# Antibody variants against a Rubiaceae SUMO protein

The binder, an antibody Fv, covered a helix on the target, the loop that follows it and the neighbouring strands, a surface that mixes lysines and arginines with hydrophobic side chains. The target was small ubiquitin-related modifier 8 isoform X1, from Rubiaceae.

Target sequence: MSANGGESTASIEMEKSKVTESTVAIKVTSQDGKETFFRIRRESQMKKLLIAYCQKFFLNYQTTRFFYEGDYFNHNKTPNELGMEDDVLIECLVEQLGGGGMSSSPKMAD

Starting design: VH: QVQLVQSGAEVKKPGSSVKVSCKASGGTSDDYIISWVRQAPGQGLEYLGWINMLSGNAKYNEKFKGRVTITADKSTSTAYMELSSLRSEDTAVYYCARDTDDPFDLDYNFAYWGQGTMVTVSS VL: DVVMTQSPLSLPVTLGQPASISCRSSQSVSVDDELNFLYWFQQRPGQSPRRLIYKASNRSSGVPDRFSGSGSGTDFTLKISRVEAEDVGVYYCMQFLLGPPTFGQGTKLEIK

Predicted structure:
Amino acid sequence: MSANGGESTASIEMEKSKVTESTVAIKVTSQDGKETFFRIRRESQMKKLLIAYCQKFFLNYQTTRFFYEGDYFNHNKTPNELGMEDDVLIECLVEQLGGGGMSSSPKMAD
Amino acid sequence: QVQLVQSGAEVKKPGSSVKVSCKASGGTSDDYIISWVRQAPGQGLEYLGWINMLSGNAKYNEKFKGRVTITADKSTSTAYMELSSLRSEDTAVYYCARDTDDPFDLDYNFAYWGQGTMVTVSS
Amino acid sequence: DVVMTQSPLSLPVTLGQPASISCRSSQSVSVDDELNFLYWFQQRPGQSPRRLIYKASNRSSGVPDRFSGSGSGTDFTLKISRVEAEDVGVYYCMQFLLGPPTFGQGTKLEIK
Repeated sequence: MSANGGESTASIEMEKSKVTESTVAIKVTSQDGKETFFRIRRESQMKKLLIAYCQKFFLNYQTTRFFYEGDYFNHNKTPNELGMEDDVLIECLVEQLGGGGMSSSPKMAD
Repeated sequence: QVQLVQSGAEVKKPGSSVKVSCKASGGTSDDYIISWVRQAPGQGLEYLGWINMLSGNAKYNEKFKGRVTITADKSTSTAYMELSSLRSEDTAVYYCARDTDDPFDLDYNFAYWGQGTMVTVSS
Repeated sequence: DVVMTQSPLSLPVTLGQPASISCRSSQSVSVDDELNFLYWFQQRPGQSPRRLIYKASNRSSGVPDRFSGSGSGTDFTLKISRVEAEDVGVYYCMQFLLGPPTFGQGTKLEIK
């Protein structure tokens, strides 16, 4: 039987609680309905997540638009500065340049 | 410690296909990216594509015009890269690479590499 | 695709002397002049590539502090303050901000 009970358990539970309170789960939904899940620190700038999303899908960060609660937002802000709780939804739309009828899942051009 | 172990060398004829495996171990997260890169003899590095090992979503370099297919077997933590319609210029060492083992590090940055798999295409 | 151009392509260096490798990208690989998506890899003879530097200036774990990276936008530099025999190999820069990752041609560092 373990003799290191309450303090060790309390430390583990406190550590888990701190991680949950210090992070936010974010779902990014593309135009074609694909969902991508991230968990980031509440003090990290949103641009880090959005750039990672663009890297993952070969999107150009400068021409990709992201919406929180239907609006644009400042990518330099953190989840805390944006008042985000947990289970955040971000919608991703690729800005169309010069072409009509493009699909919702753009292919990267060289 | 993260390790990537690849399947052995292959000799193939033009027009055939090759499938190279990459088994990942030693990490703490199951949400990570395996990328594939090749190096022809005496040449530089060329990116092929990647797969997310958890979701199975893959993305390819369009340069290969649909000849590459990347898949994953989550139960064995193994990624596969298949290259079809082989040509002599596909002769190369094929590497897999992985991002970091930190779920909060959003850098997809080729932190760990497999040992490489030589694929020789000759008639 | 973003074209990455390294110079020099061949770099003979005397042991203990500094070395410098330049990498230019055909387009900026920086965001807000702050985040630089430029990476450096070392490939020793007969080995797999090894990441040396990520985000232009951050050394990977286990990389000696004689290696340093700098630059922003389209111009980046890898420096080795004092070249050692184990540094022989080919060095590649890579961008991963725009489209698929693309690599420079490589710089072969040799001891002479």

All structures and binding outcomes here were predicted by computation, and none was measured. Numbering runs sequentially along each chain and follows no antibody scheme. Each variant was made from, and compared with, the best design so far, called the parent.

## Loops of both chains

The first variant changed heavy-chain tryptophan 50 to aspartate, heavy-chain phenylalanine 104 to tyrosine and light-chain aspartate 32 to tyrosine. The tryptophan had rested on target Lys56 and hydrogen-bonded to its backbone, the phenylalanine had covered target Thr23 and Arg39, and the aspartate had formed a salt bridge with target Lys47. Predicted affinity was far lower than the parent's. No reliable binding pose emerged, so the loss could not be traced to one edit.

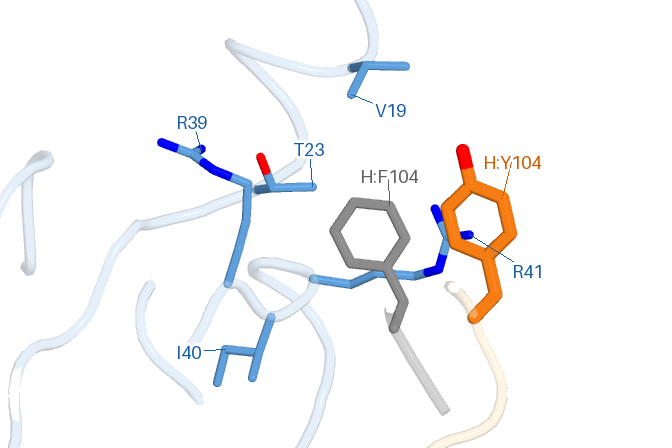
Heavy-chain phenylalanine 104 (gray) to tyrosine (orange), overlaid on the parent's pose, with target Thr23, Arg39 and Arg41 (blue). Dashes in these pictures mark polar contacts in a single prediction; the text counts only contacts that most of the models share.

Heavy-chain tyrosine 108 to tryptophan came with light-chain tyrosine 39 to arginine and glycine 99 to leucine. The heavy-chain tyrosine had lain against target Ala52, while the light-chain pair had grazed target Gln55 and Phe58, respectively. With these edits in place, the binder was predicted to fall far short of the parent. Its placement was uncertain, and added bulk or the new charge may have disrupted the fit.

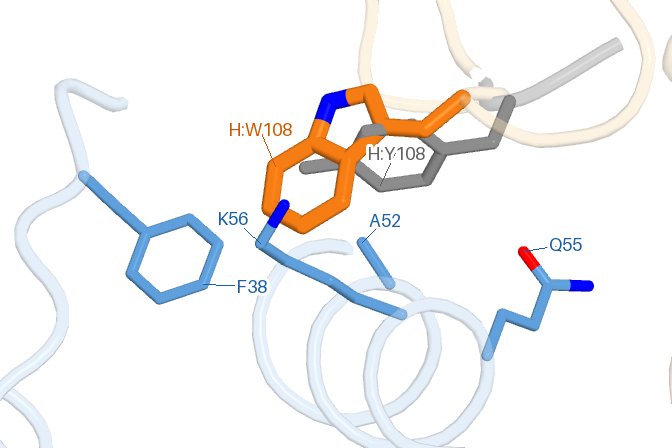
Heavy-chain tyrosine 108 to tryptophan, with target Phe38, Ala52, Gln55 and Lys56.

A light-chain variant combined aspartate 32 to isoleucine, phenylalanine 37 to leucine and glycine 99 to tryptophan. The aspartate had paired with target Lys47, the ring had covered target Ile51 and Gln55, and the glycine had sat beside target Phe58. Under these edits, the modelled interface became much weaker. There was no dependable pose to inspect, leaving the missing charge, the missing ring and crowding at position 99 all plausible causes.

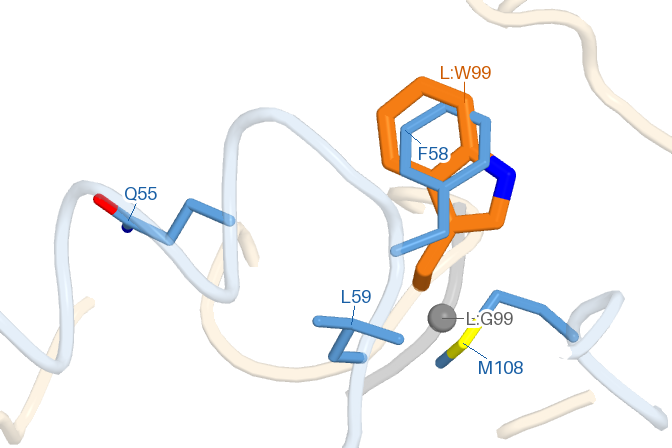
Light-chain glycine 99 to tryptophan, overlaid on the parent's pose, with target Gln55, Phe58 and Leu59.

## Heavy-chain loops beside the strands

Heavy-chain phenylalanine 104 to aspartate, made alone, replaced the CDR-H3 ring that lay on target Thr23 and Arg39. This variant's computed affinity was lower than the parent's. The aspartate instead contacted target Arg41 and formed a salt bridge with it. A carboxylate on so short a side chain may have been poorly placed to repay the cost of shedding water.

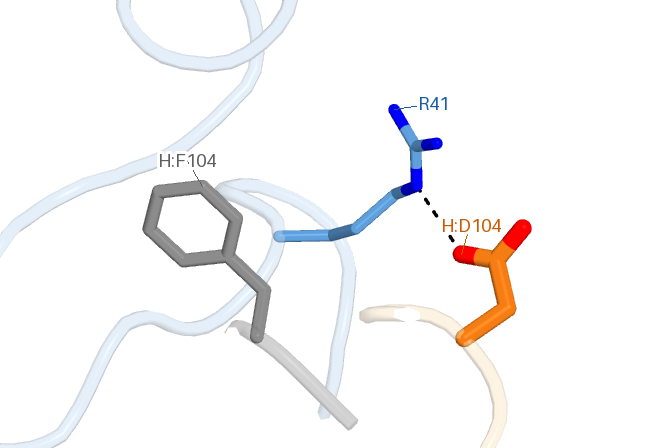
Heavy-chain phenylalanine 104 to aspartate, with the parent overlaid on the new pose beside target Arg41.

Heavy-chain asparagine 57 to glutamine lengthened a CDR-H2 side chain that had only brushed target Lys34. With glutamine in place, the binder was predicted to outperform the parent by a wide margin. The new side chain settled against target Phe57 at the end of the helix, suggesting that one extra methylene supplied useful reach. The gain came despite the loss of a salt bridge between light-chain Glu34 and target Lys47. This variant became the parent.

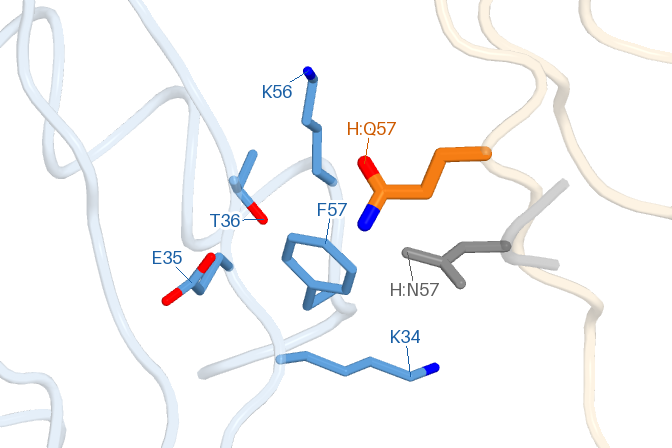
Heavy-chain asparagine 57 to glutamine, with target Lys34, Thr36 and Phe57.

## Along the target helix

Heavy-chain leucine 106 to glycine was combined with light-chain aspartate 32 to phenylalanine and phenylalanine 37 to tyrosine. On the target, the leucine had touched Leu49 and Ala52, the aspartate Lys47, and the phenylalanine Ile51 and Gln55. Under these edits, the predicted interface weakened.

The pose shifted, leaving the glycine just within reach of target Lys48, the new phenylalanine on target Tyr61 and the tyrosine on target Ile51 alone. Contacts gained elsewhere, including a salt bridge from heavy-chain Asp99 to target Lys56, apparently did not make up for those lost along the helix.

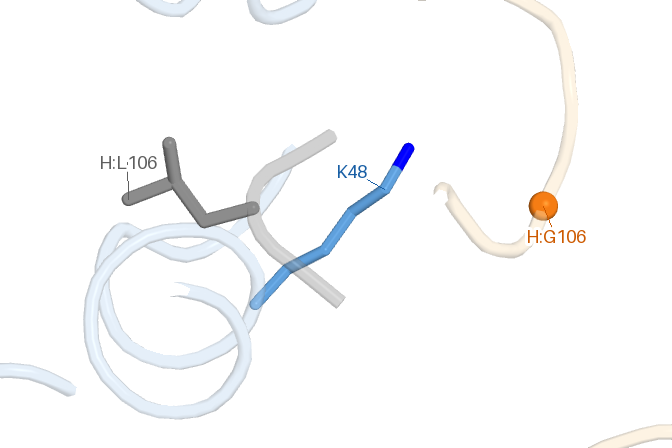
Heavy-chain leucine 106 to glycine, with the parent overlaid on the new pose beside target Lys48.

Heavy-chain tryptophan 50 to aspartate was then made alone. In this parent, the tryptophan lay against target Lys56 and Phe58 and hydrogen-bonded to the lysine's backbone. The variant's expected affinity was far below the parent's.

The aspartate kept only a glancing contact with target Phe58, and heavy-chain Gln57 lost its hold on target Phe57. Heavy-chain Lys59 picked up a hydrogen bond to the target Lys56 backbone without rescuing the variant. The indole probably mattered as both a broad surface and a hydrogen-bond donor, neither of which a carboxylate provides.

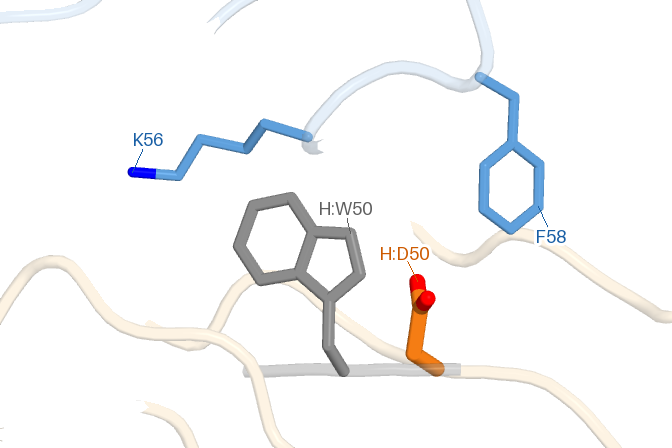
Heavy-chain tryptophan 50 to aspartate, with target Lys56 and Phe58.

The next variant carried heavy-chain alanine 58 to threonine and tyrosine 108 to isoleucine, along with light-chain serine 30 to threonine. Only the tyrosine had made steady contact, by now with target Gln55 and Lys56. With these edits in place, the modelled binder outperformed the parent, and all three were carried forward.

The isoleucine stayed against target Lys56 and made a backbone hydrogen bond to target Gln55. Further backbone hydrogen bonds joined heavy-chain Phe104 to target Lys48 and heavy-chain Leu106 to target Lys56. The smaller side chain may have let CDR-H3 sit closer to the helix. Neither threonine touched the target steadily, but indirect contributions could not be excluded.

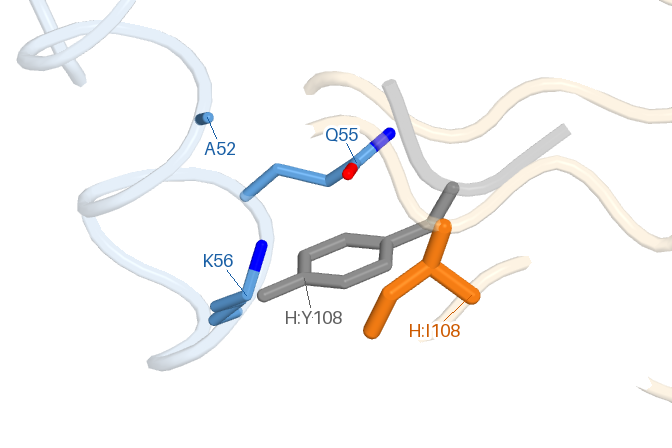
Heavy-chain tyrosine 108 to isoleucine, with target Ala52, Gln55 and Lys56.

## The light-chain flank

Light-chain phenylalanine 37 to tryptophan enlarged a CDR-L1 ring that now rested on target Ile51. Under this edit, the computed interface became neither clearly stronger nor weaker, and the parent was kept. The indole reached target Gln55 as well as Ile51, so there seemed to be room for a larger ring but little reward for it.

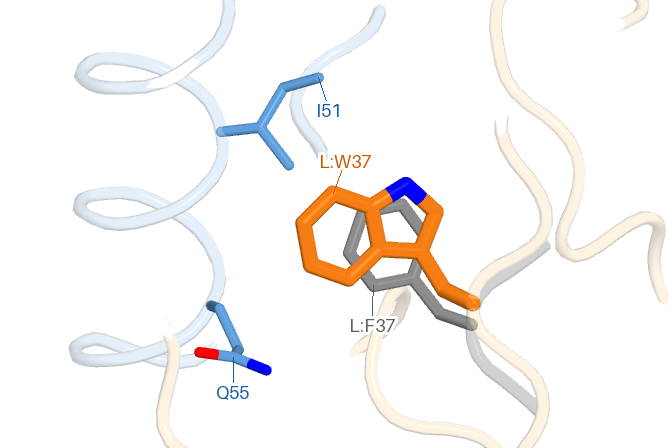
Light-chain phenylalanine 37 to tryptophan, with target Ile51 and Gln55.

Light-chain leucine 98 to tyrosine altered the CDR-L3 residue lying against target Asn60. Predicted affinity was about the same as the parent's, and the edit was not retained. Tyrosine made the same contact, suggesting that this loop site accepted either side chain. Elsewhere, the backbone hydrogen bond between heavy-chain Phe104 and target Lys48 disappeared.

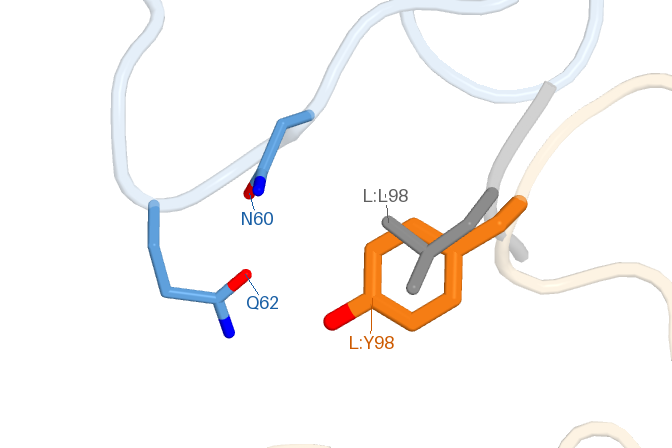
Light-chain leucine 98 to tyrosine, with target Asn60 and Gln62.

Light-chain leucine 35 to methionine replaced a residue that had skimmed target Lys47 and Ile51. With methionine in place, the binder roughly matched the parent in the prediction, so the parent stood. The longer, flexible side chain met both residues more fully, but heavy-chain Phe104 again lost its bond to target Lys48. These changes may have cancelled, or both may have been minor.

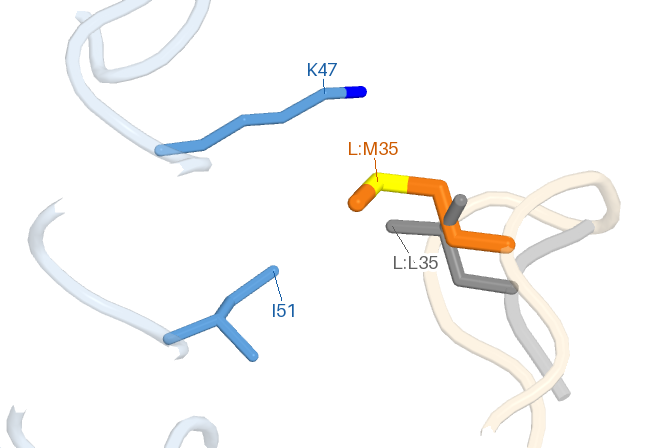
Light-chain leucine 35 to methionine, with target Lys47 and Ile51.

## CDR-H3 and CDR-L3

Heavy-chain phenylalanine 104 to glutamate changed a residue that now covered target Thr23, Ile40 and Arg41 and made the backbone bond to target Lys48. Under this edit, modelled interface strength was essentially unchanged, and phenylalanine was kept.

Glutamate preserved that bond and added salt bridges to target Arg41 and Lys48 and a hydrogen bond to target Ser44. These polar contacts seemed an even trade for the ring. Greater reach might explain why glutamate fared better than aspartate, although their parents differed.

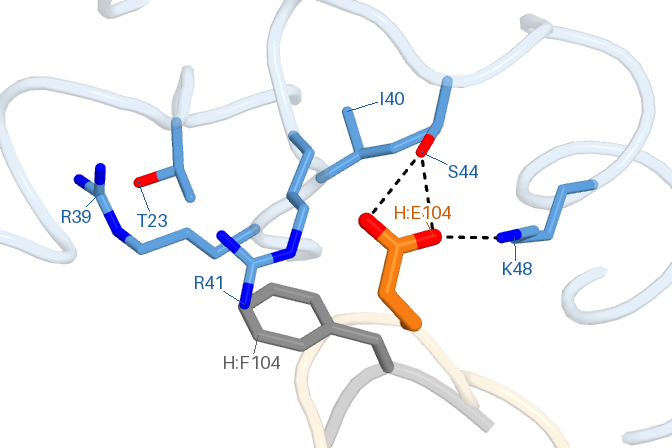
Heavy-chain phenylalanine 104 to glutamate, with target Thr23, Arg41, Ser44 and Lys48.

Heavy-chain phenylalanine 104 to aspartate was next joined by light-chain aspartate 32 to tryptophan and glycine 99 to leucine. The old residues had, respectively, covered the patch around target Arg41, paired with target Lys47 and grazed target Phe58. Computed affinity was far lower than the parent's. No trustworthy pose was obtained, as in both earlier variants that replaced this glycine, although the other edits could also have contributed.

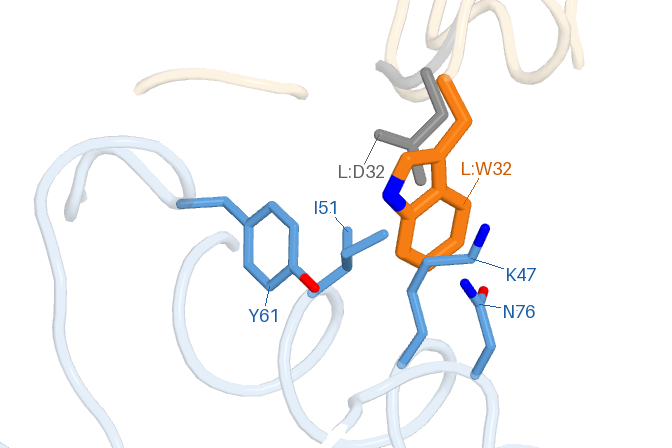
Light-chain aspartate 32 to tryptophan, overlaid on the parent's pose, with target Lys47, Ile51 and Tyr61.

Light-chain glycine 99 to arginine, on its own, added a side chain where there had been only slight contact with target Phe58. With arginine in place, the binder was predicted to underperform the parent severely. It could not be placed reliably on the target. The glycine probably left necessary space beside the target loop, or allowed a CDR-L3 backbone shape that other residues adopt poorly.

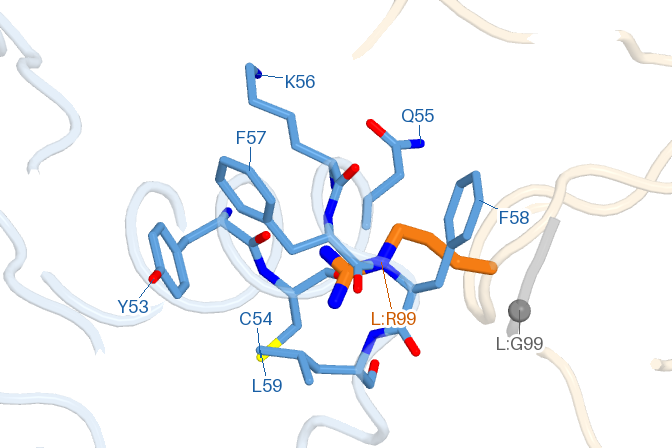
Light-chain glycine 99 to arginine, overlaid on the parent's pose, with target Gln55, Phe57, Phe58 and Leu59.

Another variant combined heavy-chain phenylalanine 104 to glycine and isoleucine 108 to leucine with light-chain phenylalanine 96 to leucine. On the target, the first had covered Thr23, Ile40 and Arg41, the second Lys56, and the third Gln55 and Phe58. Under these edits, the predicted interface was about as strong as before, and the parent remained.

Both rings' contacts were reduced or lost, but the glycine kept the backbone hydrogen bond to target Lys48. Both leucines lay against target Gln55 and kept their backbone bonds to it. Backbone placement may therefore have mattered more here than the rings, though the edits could have offset one another.

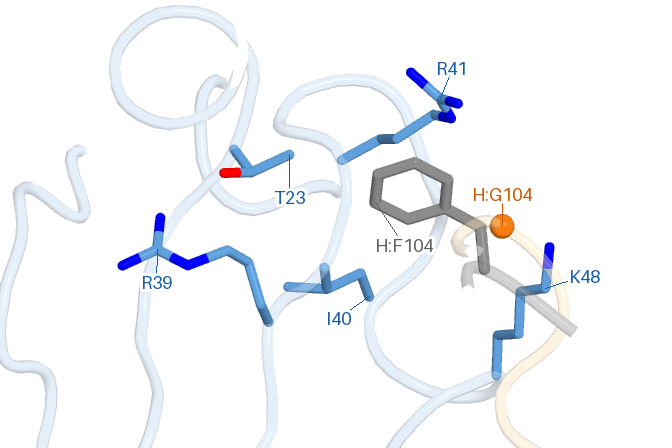
Heavy-chain phenylalanine 104 to glycine, with target Thr23, Ile40, Arg41 and Lys48.

## The whole interface

The best design carried heavy-chain asparagine 57 to glutamine, alanine 58 to threonine and tyrosine 108 to isoleucine, plus light-chain serine 30 to threonine. Its predicted binding was far better than the starting design's, and its interface was modelled with confidence.

Final design: VH: QVQLVQSGAEVKKPGSSVKVSCKASGGTSDDYIISWVRQAPGQGLEYLGWINMLSGQTKYNEKFKGRVTITADKSTSTAYMELSSLRSEDTAVYYCARDTDDPFDLDINFAYWGQGTMVTVSS VL: DVVMTQSPLSLPVTLGQPASISCRSSQSVTVDDELNFLYWFQQRPGQSPRRLIYKASNRSSGVPDRFSGSGSGTDFTLKISRVEAEDVGVYYCMQFLLGPPTFGQGTKLEIK

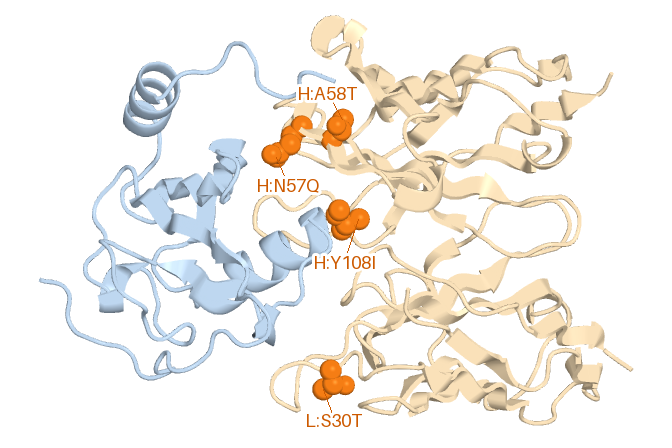
The final complex, with the target pale blue, the binder pale orange and side chains that differ from the start as orange spheres.

The predictions favored a binder centred on target Gln55 through Phe58. The clearest preferences were a broad, hydrogen-bonding tryptophan at heavy-chain 50, the longer amide of glutamine at heavy-chain 57 and glycine at light-chain 99. In the final design, that glutamine touched target Phe57 and hydrogen-bonded to target Thr36. Combined edits gave more tentative support to aliphatic side chains at heavy-chain 106 and 108, with their backbones bonded to the helix, and to an acid at light-chain 32 facing target Lys47.

Light-chain 35, 37 and 98 each tolerated another sizeable, largely hydrophobic residue, and heavy-chain 104 accepted glutamate, but extra contacts at these sites brought no predicted gain. The predictions argued against aspartate at heavy-chain 50 or 104, and against bulk at light-chain 99, however little that glycine appeared to touch.